The starting design is a 65-residue helical minibinder that lies with its first helix across two helical stretches of its target, a bacterial DUF892 family protein.

Target sequence: MNPTKRYLQTLLTYYEEEVSGETYFLGLAEHFVEHKKLMLLAKVERYAAQSVLPLLEKYALSPRDESILKAEGEEAIQQHQNMGWLQFMAHIVQRYPDYLDEFLALQAMAPKEDHLALKILTEHEVAAIDFARREIAGDPDSLDSLNQYLQR

Starting binder: SFEDLSVDDRIALVVAISDADFDAFIERTGMTPEETEELLEENPEAVEGGRLSLRELKERLRESR

Computed backbone of the complex, before any changes:
Amino acid sequence: MNPTKRYLQTLLTYYEEEVSGETYFLGLAEHFVEHKKLMLLAKVERYAAQSVLPLLEKYALSPRDESILKAEGEEAIQQHQNMGWLQFMAHIVQRYPDYLDEFLALQAMAPKEDHLALKILTEHEVAAIDFARREIAGDPDSLDSLNQYLQR
Amino acid sequence: SFEDLSVDDRIALVVAISDADFDAFIERTGMTPEETEELLEENPEAVEGGRLSLRELKERLRESR
Repeated sequence: MNPTKRYLQTLLTYYEEEVSGETYFLGLAEHFVEHKKLMLLAKVERYAAQSVLPLLEKYALSPRDESILKAEGEEAIQQHQNMGWLQFMAHIVQRYPDYLDEFLALQAMAPKEDHLALKILTEHEVAAIDFARREIAGDPDSLDSLNQYLQR
Repeated sequence: SFEDLSVDDRIALVVAISDADFDAFIERTGMTPEETEELLEENPEAVEGGRLSLRELKERLRESR
């Protein structure tokens, strides 16, 4: 099946957002005692972005310059840098299911041969949401969600 | 106390604080506004960094009576 222009534009946009997301979480780590947990979330963003790089190469898609993507991630830090930790976890639990829905919609647009990489992209949001729920629950093993995702 | 809530009730409380809207939490748990106020007083870490201070959250709960 030939990919649509909408699929390719959406794929590229979501890759770029994951690159920005790494910088966003790294920057937030400077504002929270839980900096190691935020550094792990940044690794999850990077891993998710890397999972679709073969698709960008396959379709000759050219992301915008990395410095621009990092600047966009840095701009987003101020939105959440002054939140309490549990308030930020609640933000993830409330808002990230919308992102999960977007990644599922991207998979539905995709040729079947792209689904393996796109599932890895989708699963990083599942991992992040599960982590945030466990943090609110006081689960001492909350990082298992992120670590298991990264060991795939 | 916060620790006595089920996991889902804890999440609902933190979300209610973040949204400054306790209707879903009260419906889910059956707690009164007064009981909810005491829960907020006992768990300042759940209130810290939110949109409204503890005082403002209490005022909202008292007006719903």

Along helix 1, the binder's V7 rests on target A137, I11 on R133 and I136, V14 on L86 and I136, and V15 on Q94. Binder D8 forms a salt bridge with target R133, R10 hydrogen-bonds to the backbone of A137, and D19 hydrogen-bonds to Q94. From helix 4, the backbone of binder A46 hydrogen-bonds to target Q87.

All structures here are computed models, and all outcomes are predictions drawn from them, not measurements. Every mutation is in the binder, and each mutant is built on and compared with the current lead, the best design up to that point.

The first mutant is G49S, at a helix 4 glycine that grazes target N82, M83, G84 and Q87. With this mutation, the complex is predicted to form far less readily, so the starting design stays. The model cannot place the mutant reliably, which leaves no contacts to explain the loss.

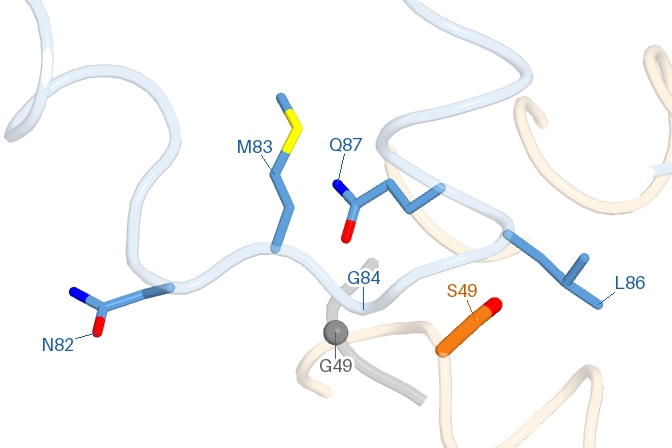
G49S beside target N82, M83, G84 and Q87, with the old residue in gray, the new one in orange and the target's residues in blue. The close-ups each come from a single predicted structure, whose polar contacts are dashed; only those that persist from model to model count as bonds in the text.

V7Y, I11Y, S18H and G49W come together. V7 and I11 cover target R133, I136 and A137, while S18 and G49 lightly brush target Q87 and its surroundings. If the binder takes on these mutations, its predicted engagement is severely impaired. No dependable pose emerges, perhaps because so many rings overfill the interface.

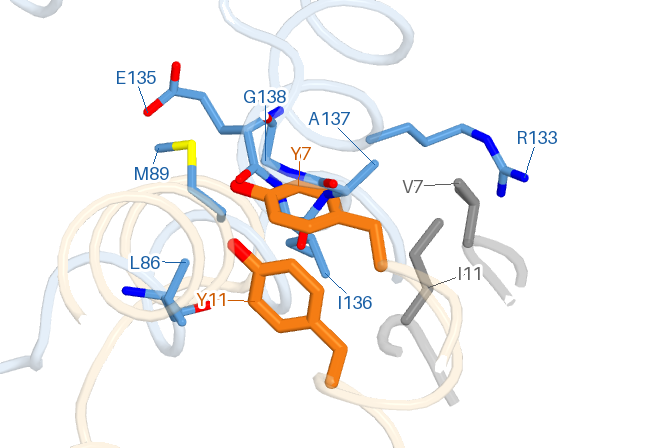
I11Y and V7Y overlaid on the starting pose, near target R133, I136 and A137.

I11M alone replaces the isoleucine lying against target R133 and I136. In the prediction, it comes out far behind the current lead. Its placement is uncertain, but a long, flexible methionine may suit this spot less than a compact, branched side chain.

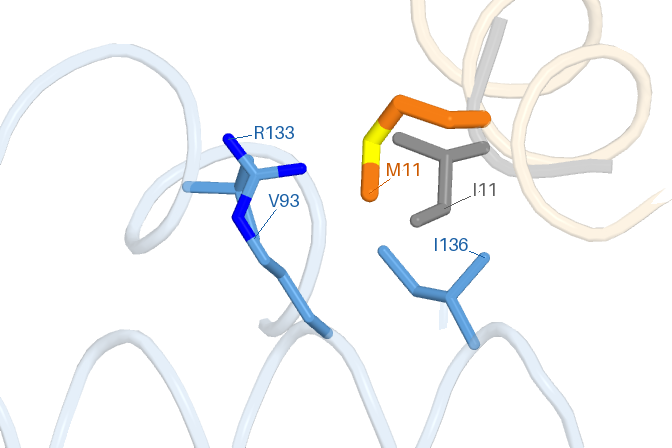
I11M with target V93, R133 and I136.

The next mutant combines V14L, S18R, E48N and G49S. V14 sits against target L86 and I136, and the other three have only glancing contacts around target Q87. Applied to the current lead, the set is predicted to favor binding, and all four mutations are carried forward.

L14 keeps the valine's partners, reaches target A90 and makes a backbone hydrogen bond to Q87. S49 lies against target G84 and Q87, bonding backbone to backbone with G84. R18 only skims target Q87, and N48 has no lasting contact. Binder R10 gains a hydrogen bond to the target's I136 backbone, while I11 leaves target R133 and A46 loses its bond to Q87. Leucine may fill the hydrophobic patch better, though no single mutation can be credited. G49S does badly alone, so its effect seems to depend on context.

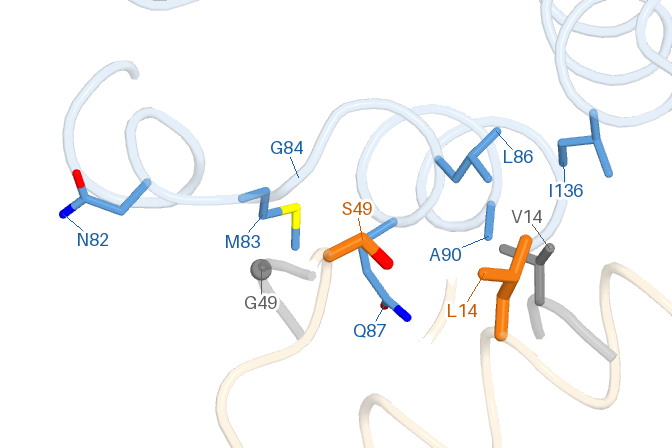
V14L and G49S with target G84, L86, Q87, A90 and I136.

I11V trims an isoleucine that now contacts target V93, Q94 and I136. Modeling suggests that the binder gains affinity, and this mutant becomes the current lead. V11 rests on target V93, and binder S49 eases off target Q87. Taken with I11M, this suggests that a short, branched side chain lets helix 1 seat more comfortably.

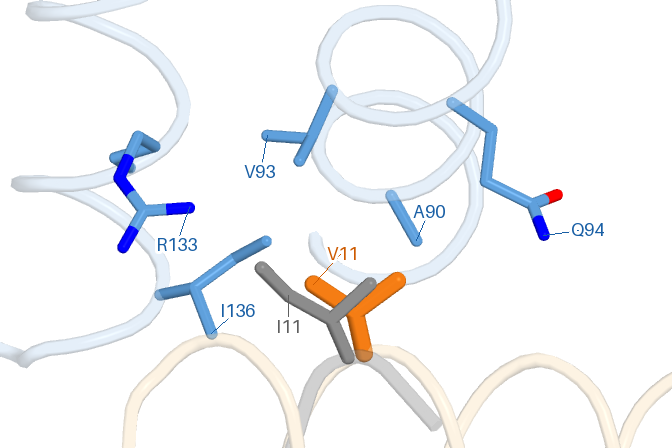
I11V with target A90, V93, Q94 and I136.

L14Y and I17V change the leucine nestled among target L86, A90 and I136, and an isoleucine at the fringe of target Q87. For this mutant, predicted binding strength shrinks sharply. The model finds no convincing arrangement, possibly because tyrosine is too large and polar for the leucine's place.

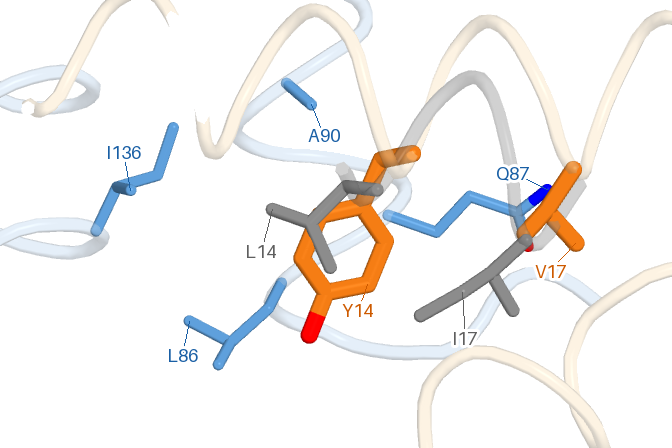
L14Y and I17V with target L86, Q87, A90 and I136.

V15A and R18E alter residues that just reach target Q94, with R18 also near Q87. With both, the complex is expected to form less readily, and neither is kept. E18 settles against target M83 and binder V11 picks up target A90 and Q94, but binder E45 loses its contact with target L86. The charge reversal or the smaller side chain at position 15 could be responsible.

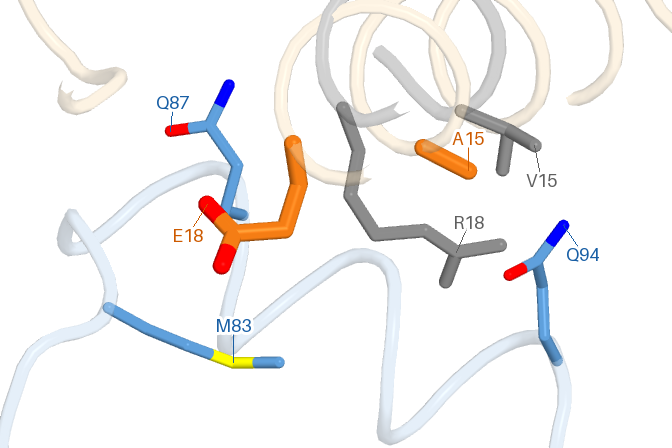
R18E and V15A with target M83, Q87 and Q94.

I26M, in helix 2, is paired with N43S, in a loop. Neither original residue is in steady contact with the target. With these mutations, predicted engagement is greatly enhanced, and both join the current lead. The new residues also stay off the target, yet binder F2 now leans on target L86, and R10 on A137. A subtle adjustment of the binder's fold may be at work, but the contacts do not show how, or which mutation matters.

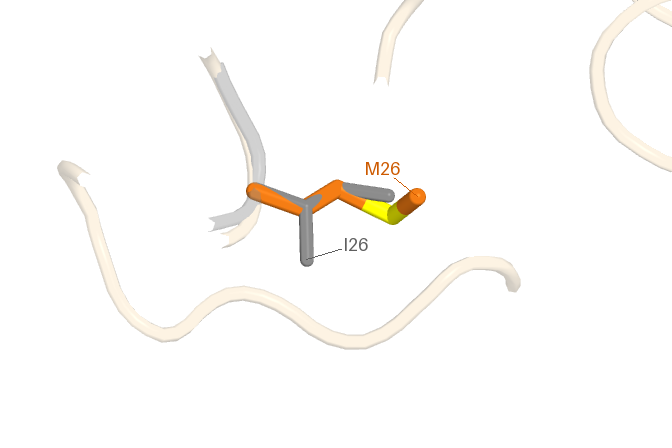
I26M, with no target residue close enough to draw.

R18L removes an arginine that only brushes target Q87 and Q94. This mutant is predicted to fall far behind the current lead. L18 lies against target M83 and Q87, but binder R10 no longer leans on target A137, nor S49 on L86. The new hydrophobic contact may draw the binder away from a better fit elsewhere.

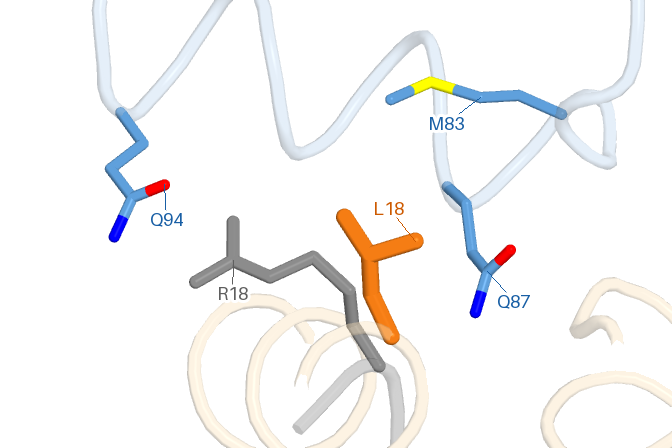
R18L with target M83, Q87 and Q94.

R10M and A46G replace the arginine that hydrogen-bonds to the backbone of target I136 and A137, and an alanine in faint contact with target L86. Applied to the current lead, the pair strongly disfavors binding in the model. No pose is well defined. Methionine cannot make the arginine's hydrogen bonds, and glycine may loosen helix 4, so either could contribute.

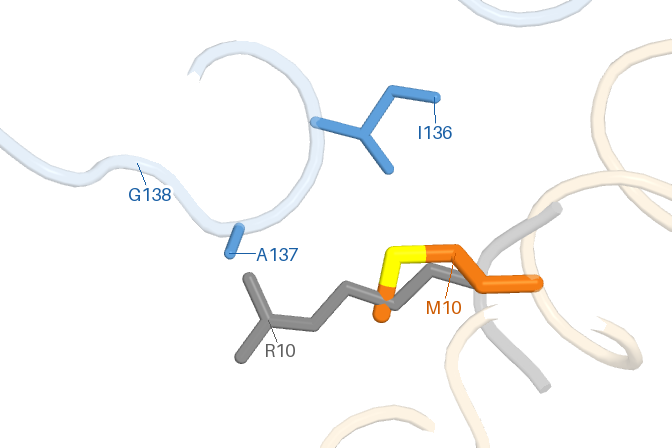
R10M with target I136, A137 and G138.

Next come V7Q, D8W, L14I and E45Y. V7 touches target R133 and A137, D8 pairs with R133, and L14 and E45 both meet target L86. Modeling suggests a large loss of affinity, with no trustworthy placement. Removing the salt bridge is one plausible cause among several.

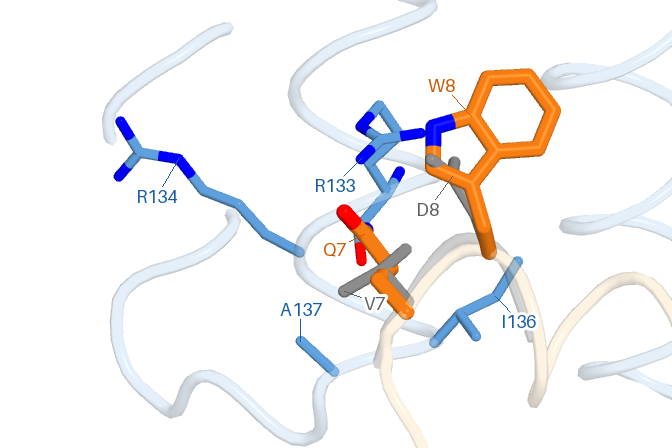
D8W and V7Q overlaid on the current lead's pose, near target R133, R134 and A137.

V7Q, R10Y, L14Y and R18Q run along helix 1, where V7 and R10 meet target A137, L14 covers L86, A90 and I136, and R18 skims Q87 and Q94. Computed binding strength drops steeply for this mutant. Its position is unresolved, and the tyrosines may both crowd the helix and cost it the hydrogen bonds of R10.

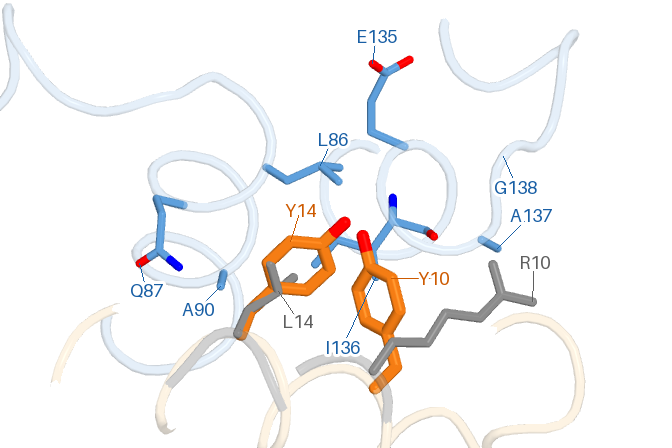
R10Y and L14Y overlaid on the current lead's pose, near target L86, A90, I136 and A137.

D8E, R10E, V11N and E45R change residues that respectively engage target R133, the I136 and A137 backbone, the V93 and I136 side chains, and L86. The resulting complex is predicted to form much less readily, and no clear pose appears. Glutamate cannot donate hydrogen bonds to backbone carbonyls, and asparagine is polar for a hydrophobic site, though their shares of the loss are unknown.

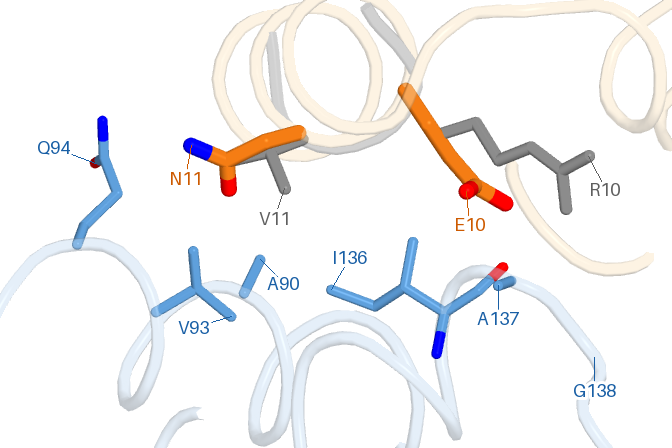
R10E and V11N overlaid on the current lead's pose, near target V93, I136 and A137.

R18M returns to the arginine at the edge of target Q87 and Q94. If the binder takes on methionine here, its modeled engagement is badly impaired. M18 finds no steady partner and the pose shifts: binder F2 leaves target L86, R10 stops resting on A137, and L14 loses its backbone bond to Q87. As with R18L, a hydrophobic residue seems to unsettle the wider interface, although the arginine's slight contacts do not explain its value.

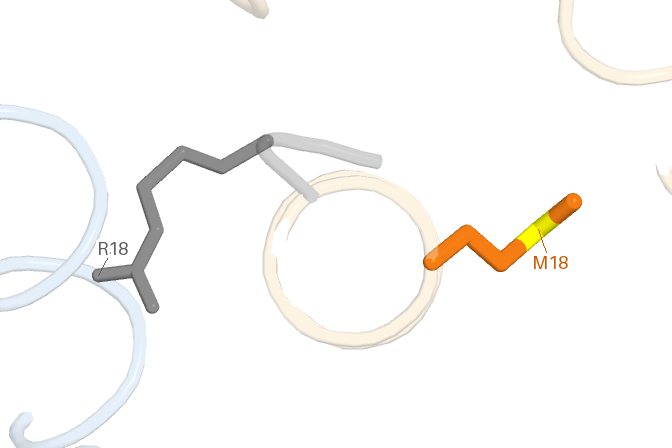
R18M, with the old binder laid onto the new pose and no target residue close enough to draw.

V11I, L14F, I17Y and R18Y are tried together. V11 contacts target V93 and I136, L14 contacts L86, A90 and I136, and I17 and R18 graze Q87. The prediction puts this mutant far behind the current lead, without a reliable docking. Added bulk is a likely cause, and V11I also undoes a favorable mutation.

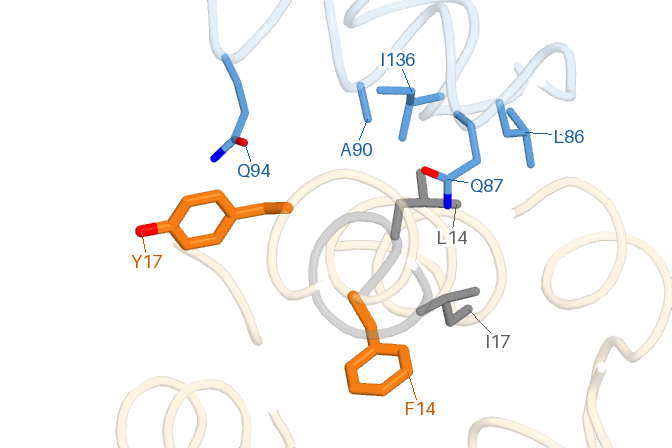
L14F and I17Y overlaid on the current lead's pose, near target L86, Q87, A90 and I136.

V7S replaces the valine resting on target R133 and A137. On the current lead, it is predicted to disfavor binding heavily. Serine makes only faint contact with target R133, I136 and A137, which suggests that the valine's nonpolar surface helps hold this end of the helix.

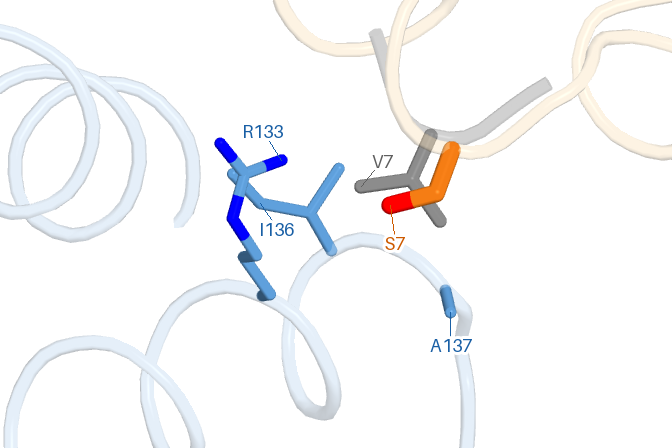
V7S with target R133, I136 and A137.

Another mutant carries V7Q, R10Y, E45R and G50D. V7 and R10 hold the region around target A137, E45 lies against target L86, and G50 just reaches Q87. Modeling suggests that the binder loses much of its affinity. With no settled pose the cause is unclear, though giving up V7 and R10 fits the earlier losses.

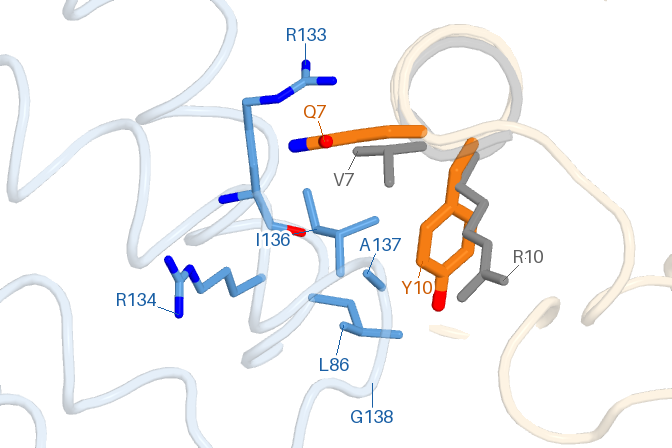
R10Y and V7Q overlaid on the current lead's pose, near target R133, I136 and A137.

L14R and R18Q replace the leucine among target L86, A90 and I136 and the arginine near target Q87 and Q94. For this mutant, predicted binding strength falls greatly. The model offers no firm placement, plausibly because a charge at position 14 is costly to bury in a hydrophobic patch.

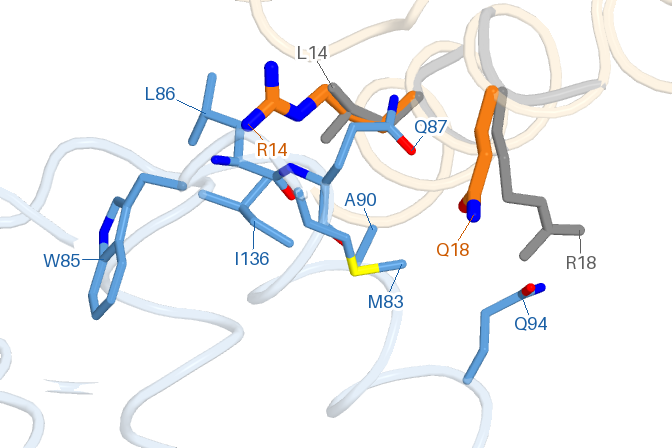
L14R and R18Q overlaid on the current lead's pose, near target L86, Q87, A90 and I136.

The best design overall carries I11V, V14L, S18R, I26M, N43S, E48N and G49S. It is predicted to bind far better than the starting design, and its interface is modeled with confidence.

Final binder: SFEDLSVDDRVALLVAIRDADFDAFMERTGMTPEETEELLEESPEAVNSGRLSLRELKERLRESR

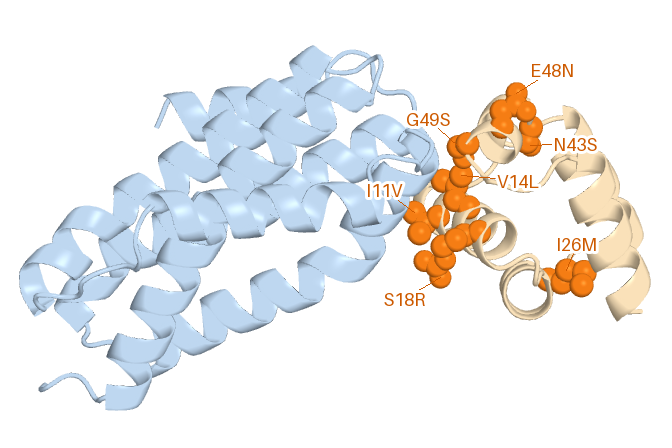
The whole final complex, with the target in pale blue, the binder in pale orange and the side chains that differ from the start as orange spheres.

For this target, the predictions favor a binder helix with a modestly sized aliphatic face: valine at position 7 against target R133 and A137, valine at 11 against V93 and I136, and leucine at 14 among L86, A90 and I136. Polar anchors accompany it, with binder D8 paired to target R133 and R10 bonded to the I136 and A137 backbone. Binder F2 and E45 flank target L86, V15 meets Q94, and S49 bonds through its backbone to G84. Arginine is preferred over leucine or methionine at position 18, and the M26 and S43 pair helps from outside the interface.

The predictions disfavor serine at position 7, longer side chains at 11, and combinations that put aromatic rings on the contact face, remove R10 or place a charge at 14. The evidence is firmest for positions 7, 11 and 18, each mutated alone, whereas 8, 10 and 14 change only alongside other positions.